Designing a minibinder for an Enterobacterales oxidative stress defense protein

The target is an oxidative stress defense protein from Enterobacterales, possibly a single domain of it: MPAGPHIITSGSAGIDIVPDIAILTIEVSELAKEAAAAKKQVDQRVAQYFDFLQKQNIDKKDINAANLRTQAEYDYKKAGETVLKGYRAVRQIRVTLRHLDKMNELLDQALKLGLNEISAVDLDVADPKKYREEVRKKAIDNALSTASSVAQDFKSTLGCRYTASATVRLTTSQCR

The starting minibinder: MSEEEFRRTAERAVRELEREGVRVRREEFAPLAEGQYFFAAYRDGRRPVLLVNADPNGEPRVYRFRR

A model of the two together, with the target as the first chain:
Amino acid sequence: MPAGPHIITSGSAGIDIVPDIAILTIEVSELAKEAAAAKKQVDQRVAQYFDFLQKQNIDKKDINAANLRTQAEYDYKKAGETVLKGYRAVRQIRVTLRHLDKMNELLDQALKLGLNEISAVDLDVADPKKYREEVRKKAIDNALSTASSVAQDFKSTLGCRYTASATVRLTTSQCR
Amino acid sequence: MSEEEFRRTAERAVRELEREGVRVRREEFAPLAEGQYFFAAYRDGRRPVLLVNADPNGEPRVYRFRR
Repeated sequence: MPAGPHIITSGSAGIDIVPDIAILTIEVSELAKEAAAAKKQVDQRVAQYFDFLQKQNIDKKDINAANLRTQAEYDYKKAGETVLKGYRAVRQIRVTLRHLDKMNELLDQALKLGLNEISAVDLDVADPKKYREEVRKKAIDNALSTASSVAQDFKSTLGCRYTASATVRLTTSQCR
Repeated sequence: MSEEEFRRTAERAVRELEREGVRVRREEFAPLAEGQYFFAAYRDGRRPVLLVNADPNGEPRVYRFRR
């Protein structure tokens, strides 16, 4: 069951994407003699930064500060002695920054409020589907270009005038 | 500012941090929109010990974090 000659080709492409958003994870931590006091201090600092973010026109949907944890913290003294140091409350603020030109303002204000723990800074793109389509189109174009080049070489290497056909079967629904 | 000028600022900040005893194990650099650059340095994990960020009209800002 041989069909005539066929050329099966593939293409690949990549693009360099410039990030247009950042996800900042800021950690707020306070130590106090009582767990409730530590929590209150953390919540006060979080509220101050939240007010700042709202003044910067950052939508509430882009701010998450739900993770609070509290645990006892110990100091290890001479001769292996363990002493209760207090209770540490920790809360994370996760901010999706959609205007990267405000990055310095957000970082500066965090330091001004004593939020000097950055857990992570992640750069990302707001609309990844846009870039997936562009990469897919470039991969198809590369596959078509490769198939055309191979078909030309096949015709030029034949010494007699047989009709050679090359078929490129590239669709979004058929890679075979 | 130029990408080269930004990189020199970030490299200087890393050298200063290492002189103080912090070992930088990983670095990330991202050119952003025109004239905007971001740099992060890490000792281990995802928590940065250094951030350097420049907007298109400003000088680079250097943010250092206690481990």

All structures and outcomes here are computed predictions, and none has been tested in the lab.

1. The mutant A33→P/F38→H/R46→K/F65→L is far inferior to the starting design by the score. The model cannot place it reliably on the target. Originally, the binder's strand residue F38 rests against target M103, V121 and L123, and its loop residue F65 against N116 and I118. Shrinking both may weaken that packing, though the other replacements could matter as much.

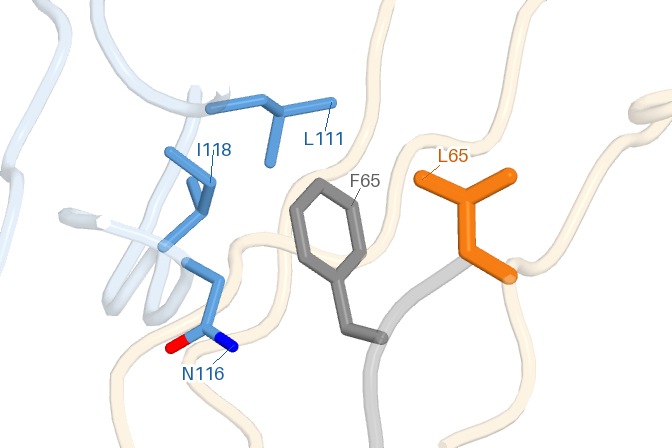
F65→L near target L111, N116 and I118, with the mutant laid onto the earlier pose; in close-ups, old side chains are gray, new ones orange and target residues blue. Dashes in these pictures mark polar contacts in a single prediction; the text goes by what most predictions agree on, which may be fewer bonds.

2. A33→P/F38→K/R46→K/N53→L is expected to reduce affinity sharply, and its position on the target is uncertain. Lysine brings a charge to the greasy patch that F38 covers, while leucine cannot reproduce the hydrogen bond from binder N53 to target N104. Either could be costly, as could a proline in the first strand. The starting design remains the working design.

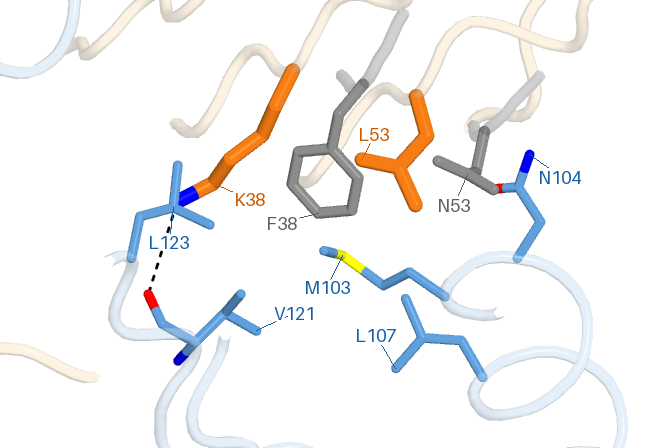
N53→L and F38→K beside target M103, N104, L107, V121 and L123.

3. By the score, Y42→L/R46→K/P48→N/L51→M is much inferior. The binder shifts, and none of the new side chains keeps a lasting hold on the target. Previously, binder L51 sat against target L107 and V121, and P48 against I118. Binder R47 also loses its salt bridges to target E27 and E117, and binder R26 ends up near target R176, a likely source of repulsion.

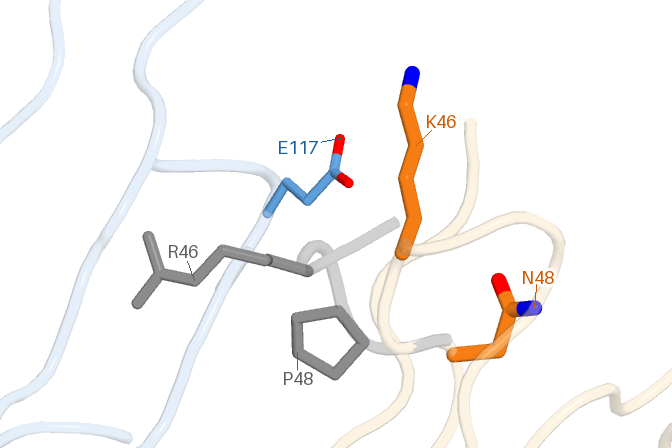
R46→K and P48→N with target E117, the old binder laid onto the new pose.

4. With P31→I/P48→L/Y63→R/F65→L, predicted affinity drops steeply. No dependable complex emerges. In the working design, Y63 on the binder's fourth strand lies along a target helix, hydrogen bonding to N104 and D108 and touching L107 and L111. Arginine could in principle pair with D108, but it may be a poor substitute for a flat ring on those leucines.

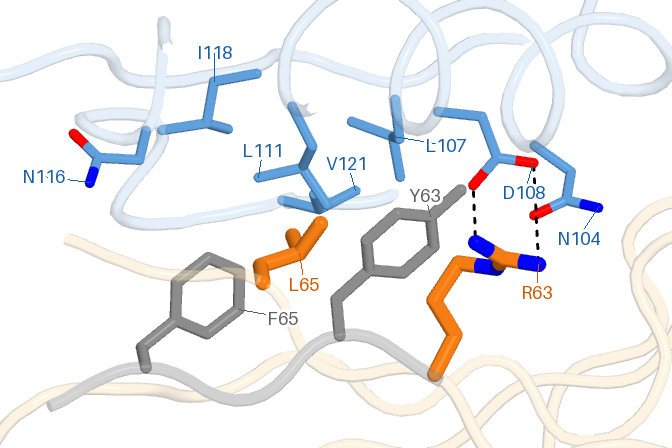
Y63→R and F65→L with target N104, L107, D108, L111, N116, I118 and V121.

5. R46→H/R47→G/R61→T/Y63→M is also far inferior by the score. The binder finds no convincing placement. The replaced arginines all formed salt bridges with the target: R46 with D122, R47 with E27 and E117, and R61 with D108. Stripping so much positive charge from an acidic surface is a plausible cause, but the hydrogen bonds of binder Y63 go at the same time.

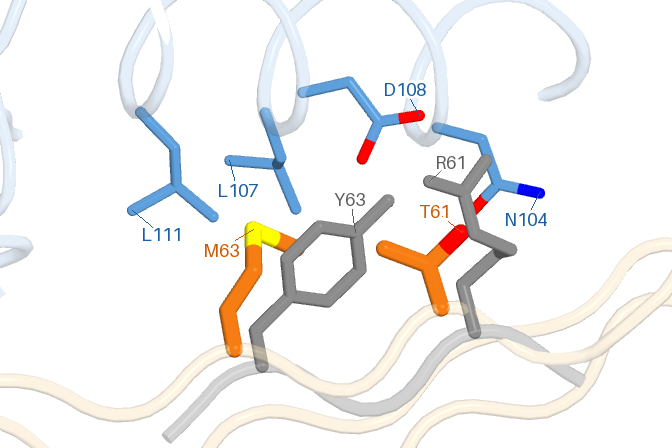
Y63→M and R61→T facing target N104, L107, D108 and L111.

6. The mutant L32→R/A33→G/Y63→F/F65→A is expected to reduce affinity greatly. Binder F63 still covers target L107, D108 and L111, but without a hydroxyl it makes no hydrogen bonds to N104 or D108. Binder A65 no longer reaches N116 and I118, and R32 keeps target L100 but lets go of P19. The losses are spread across the interface, so no single replacement can be blamed.

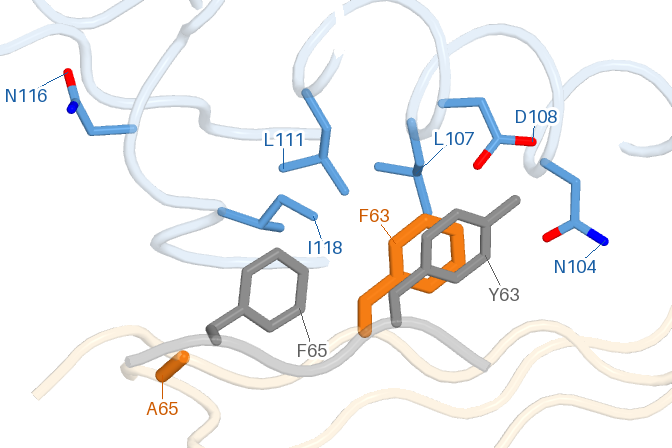
Y63→F and F65→A with target N104, L107, D108, L111, N116 and I118.

7. E28→N/R46→L/R47→K/F65→Y is superior by the score and becomes the working design. In the binder's loop, K47 keeps the salt bridge to target E117 and lies against I118 and S119, though it does not pair with E27 in this model. Y65 packs where phenylalanine did, and binder R66 gains a salt bridge to E117. Binder L46 gives up target D122 and only grazes S119 and A120, so that charge pair appears dispensable. Position 28 stays clear of the target. The contacts do not clearly explain the gain.

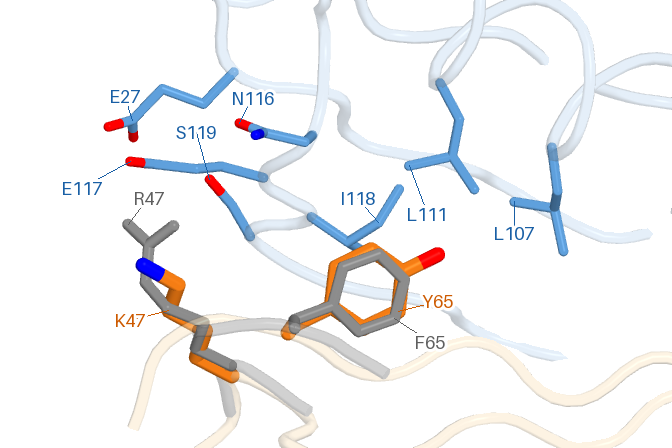
R47→K and F65→Y among target E27, L107, L111, N116, E117, I118 and S119.

8. Q36→H/Y63→H/Y65→N is expected to enhance affinity, and all three replacements carry forward into the working design. Binder H36 settles onto target L100, which glutamine only brushed. H63 leaves L111 but still hydrogen bonds to N104 and D108 and rests on L107, since histidine, like tyrosine, combines a ring with polar atoms. N65 lies against target E117 and I118 and hydrogen bonds to the I118 backbone. Elsewhere, binder A33 forms a backbone hydrogen bond with target P19, and binder L32 reaches L123. These gains may outweigh the contacts that fade, including binder F38 with target M103 and binder R66 with E117.

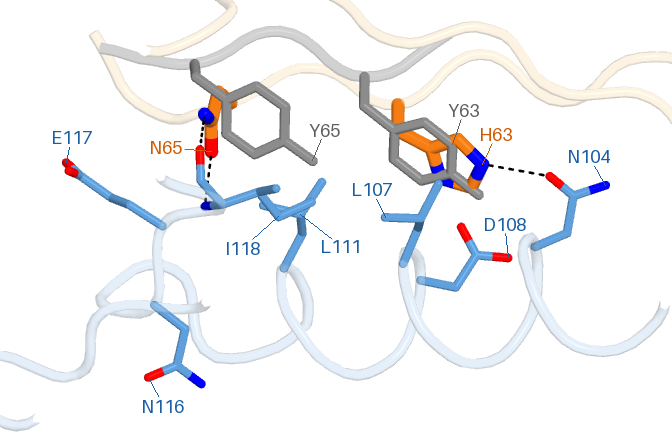
Y63→H and Y65→N with target N104, L107, D108, L111, N116, E117 and I118.

9. Against this working design, A33→Q/P48→K/R64→Y is far inferior by the score. Its docking is unresolved. Binder P48 and R64 hardly meet the target, whereas A33 sits close to target P19 and D20. A longer side chain might disturb that backbone pairing, or losing proline might loosen the binder's loop.

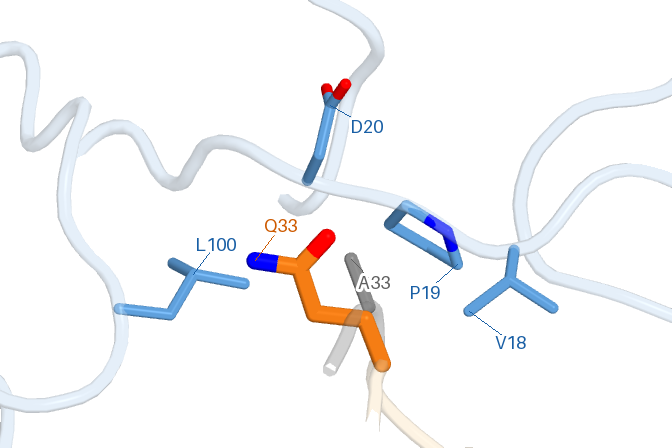
A33→Q near target V18, P19, D20 and L100.

10. A large reduction in affinity is expected for F38→L/L46→R/E59→N/R61→K. Binder L38 only skims target V121 and L123, where phenylalanine packed properly. K61 keeps the salt bridge to target D108 but misses E105, which arginine's broader charged group also reached. Binder R46 regains target D122 without rescuing the mutant, and binder K47 loses the link to E27 that it has in the working design.

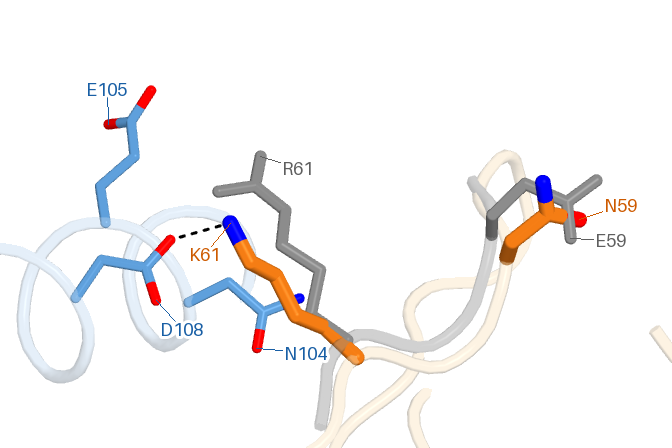
R61→K and E59→N beside target N104, E105 and D108.

11. L32→V/L46→Y/R66→T proves much inferior by the score. Binder L32 spans target P19, L100 and L123, but the shorter valine reaches only L100. T66 loses the hydrogen bond that arginine makes to the backbone of target G114, and Y46 stays as peripheral as leucine. Lost reach at positions 32 and 66 is a reasonable reading, though their effects cannot be separated.

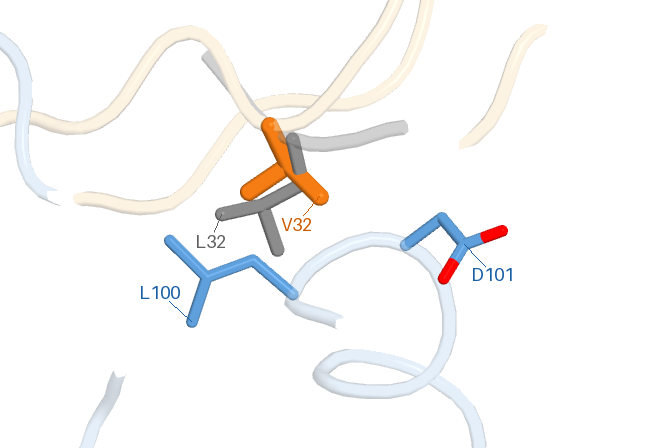
L32→V with target L100 and D101, the old binder laid onto the new pose.

12. F38→V/L51→F/H63→N/R64→Y is expected to reduce affinity by a wide margin. The model gives no trustworthy arrangement of the two chains. Binder L51 fits among target L107, I118 and V121, where phenylalanine may be too bulky. Meanwhile, valine at 38 and asparagine at 63 each remove a ring that lay on the target.

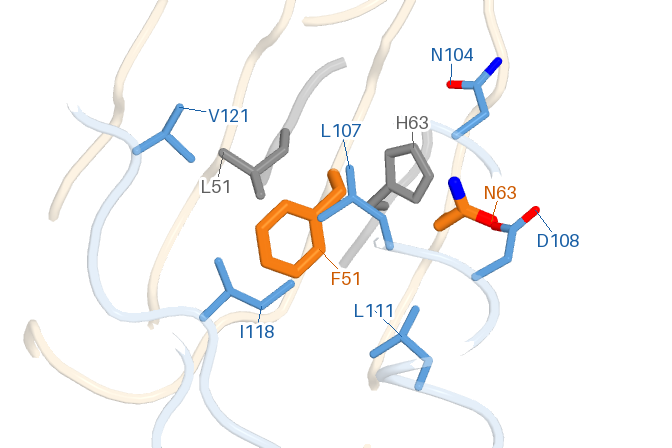
H63→N and L51→F with target N104, L107, D108, L111, I118 and V121.

13. The score rates L32→W/F38→H/R66→H far inferior. Binder W32 keeps leucine's partners and adds target M103, and H38 still meets V121 and L123. However, H66 loses target G114, binder N53 loses its side-chain hydrogen bond and packing with N104, and binder K47 parts from E27. Extra bulk at one spot may unseat neighboring contacts, and histidine is probably a poorer match than phenylalanine for a nonpolar patch.

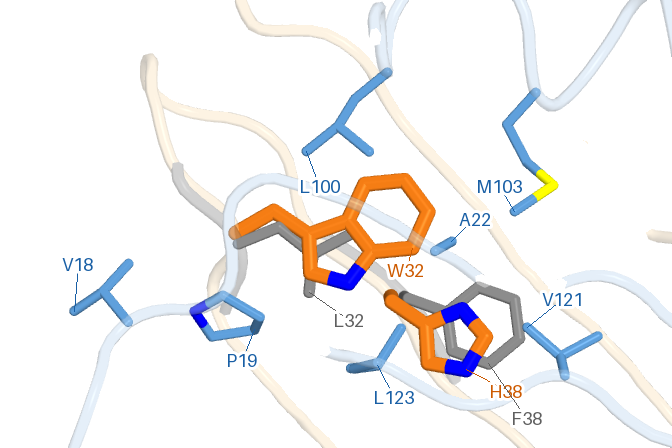
L32→W and F38→H among target V18, P19, A22, L100, M103, V121 and L123.

14. For L32→D/K47→S/N53→D/A54→N, expected affinity falls heavily. No reliable binding mode is found. Aspartate at 32 puts a charge where leucine met nonpolar target residues, and serine at 47 cannot form salt bridges with target E27 and E117. Aspartate at 53 brings another negative charge toward the acidic helix that carries target N104. Any of these could contribute.

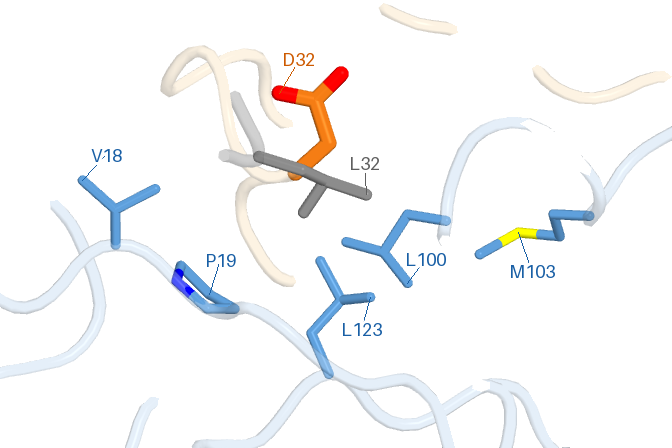
L32→D near target V18, P19, L100, M103 and L123.

15. P31→I/P48→F/H63→R is far inferior by the score. Here too, the binder's placement is in doubt. Binder H63 fits against target N104, L107 and D108, and a long, flexible arginine may not reproduce that fit. The two prolines make only glancing contact but could help hold the binder's shape.

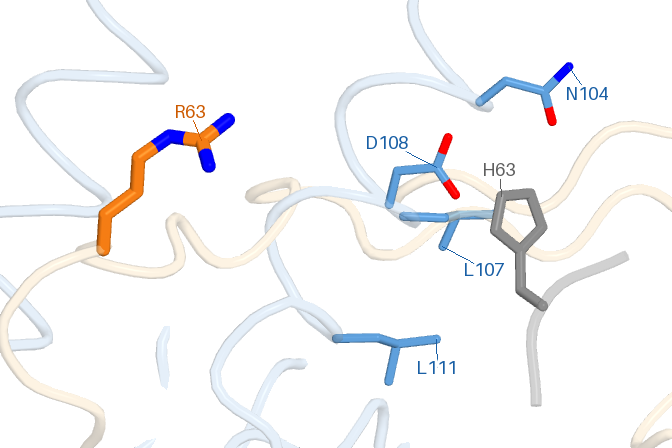
H63→R beside target N104, L107, D108 and L111, with the mutant laid onto the earlier pose.

The best design overall is mutant 8, which differs from the start by E28→N/Q36→H/R46→L/R47→K/Y63→H/F65→N. It is superior to the start by the score, and its interface is predicted with confidence.

Its sequence: MSEEEFRRTAERAVRELEREGVRVRRENFAPLAEGHYFFAAYRDGLKPVLLVNADPNGEPRVHRNRR

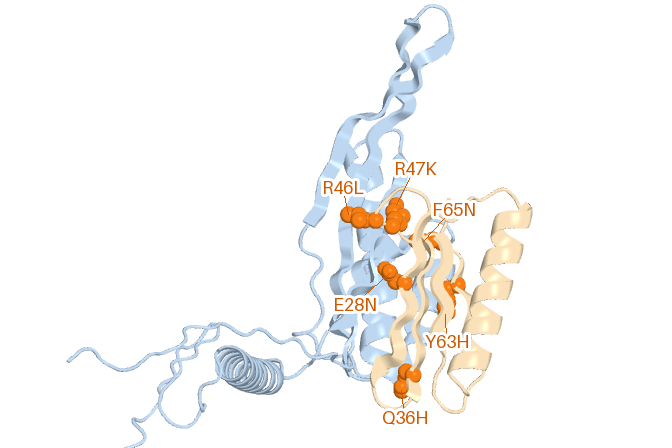
The final complex, with the target pale blue, the binder pale orange and the side chains that differ from the start as orange spheres.

What does this target want from a binder? Every mutant combines several replacements, so the preferences are inferences. The predictions favor a nonpolar core of binder L32, F38 and L51, covering target P19, L100, L107, I118, V121 and L123. H36 adds packing on target L100, and a small alanine at 33 accompanies the backbone pairing with P19.

Along the target helix, they favor asparagine at binder position 53 for N104, arginine at 61 for E105 and D108, and a hydrogen-bonding ring, histidine or tyrosine, at 63. Around the edge, they favor a positive side chain at 47 for target E27 and E117, asparagine at 65 for the I118 backbone, and arginine at 66 for the G114 backbone. A salt bridge from position 46 appears unnecessary.

The predictions argue against adding charge to the nonpolar core or resizing its side chains, removing the ring or its polar atoms at 63, and stripping positive charge from 47 and 61. Binder P48 is also worth keeping, since every mutant that replaces it fares far worse, although it touches the target only lightly.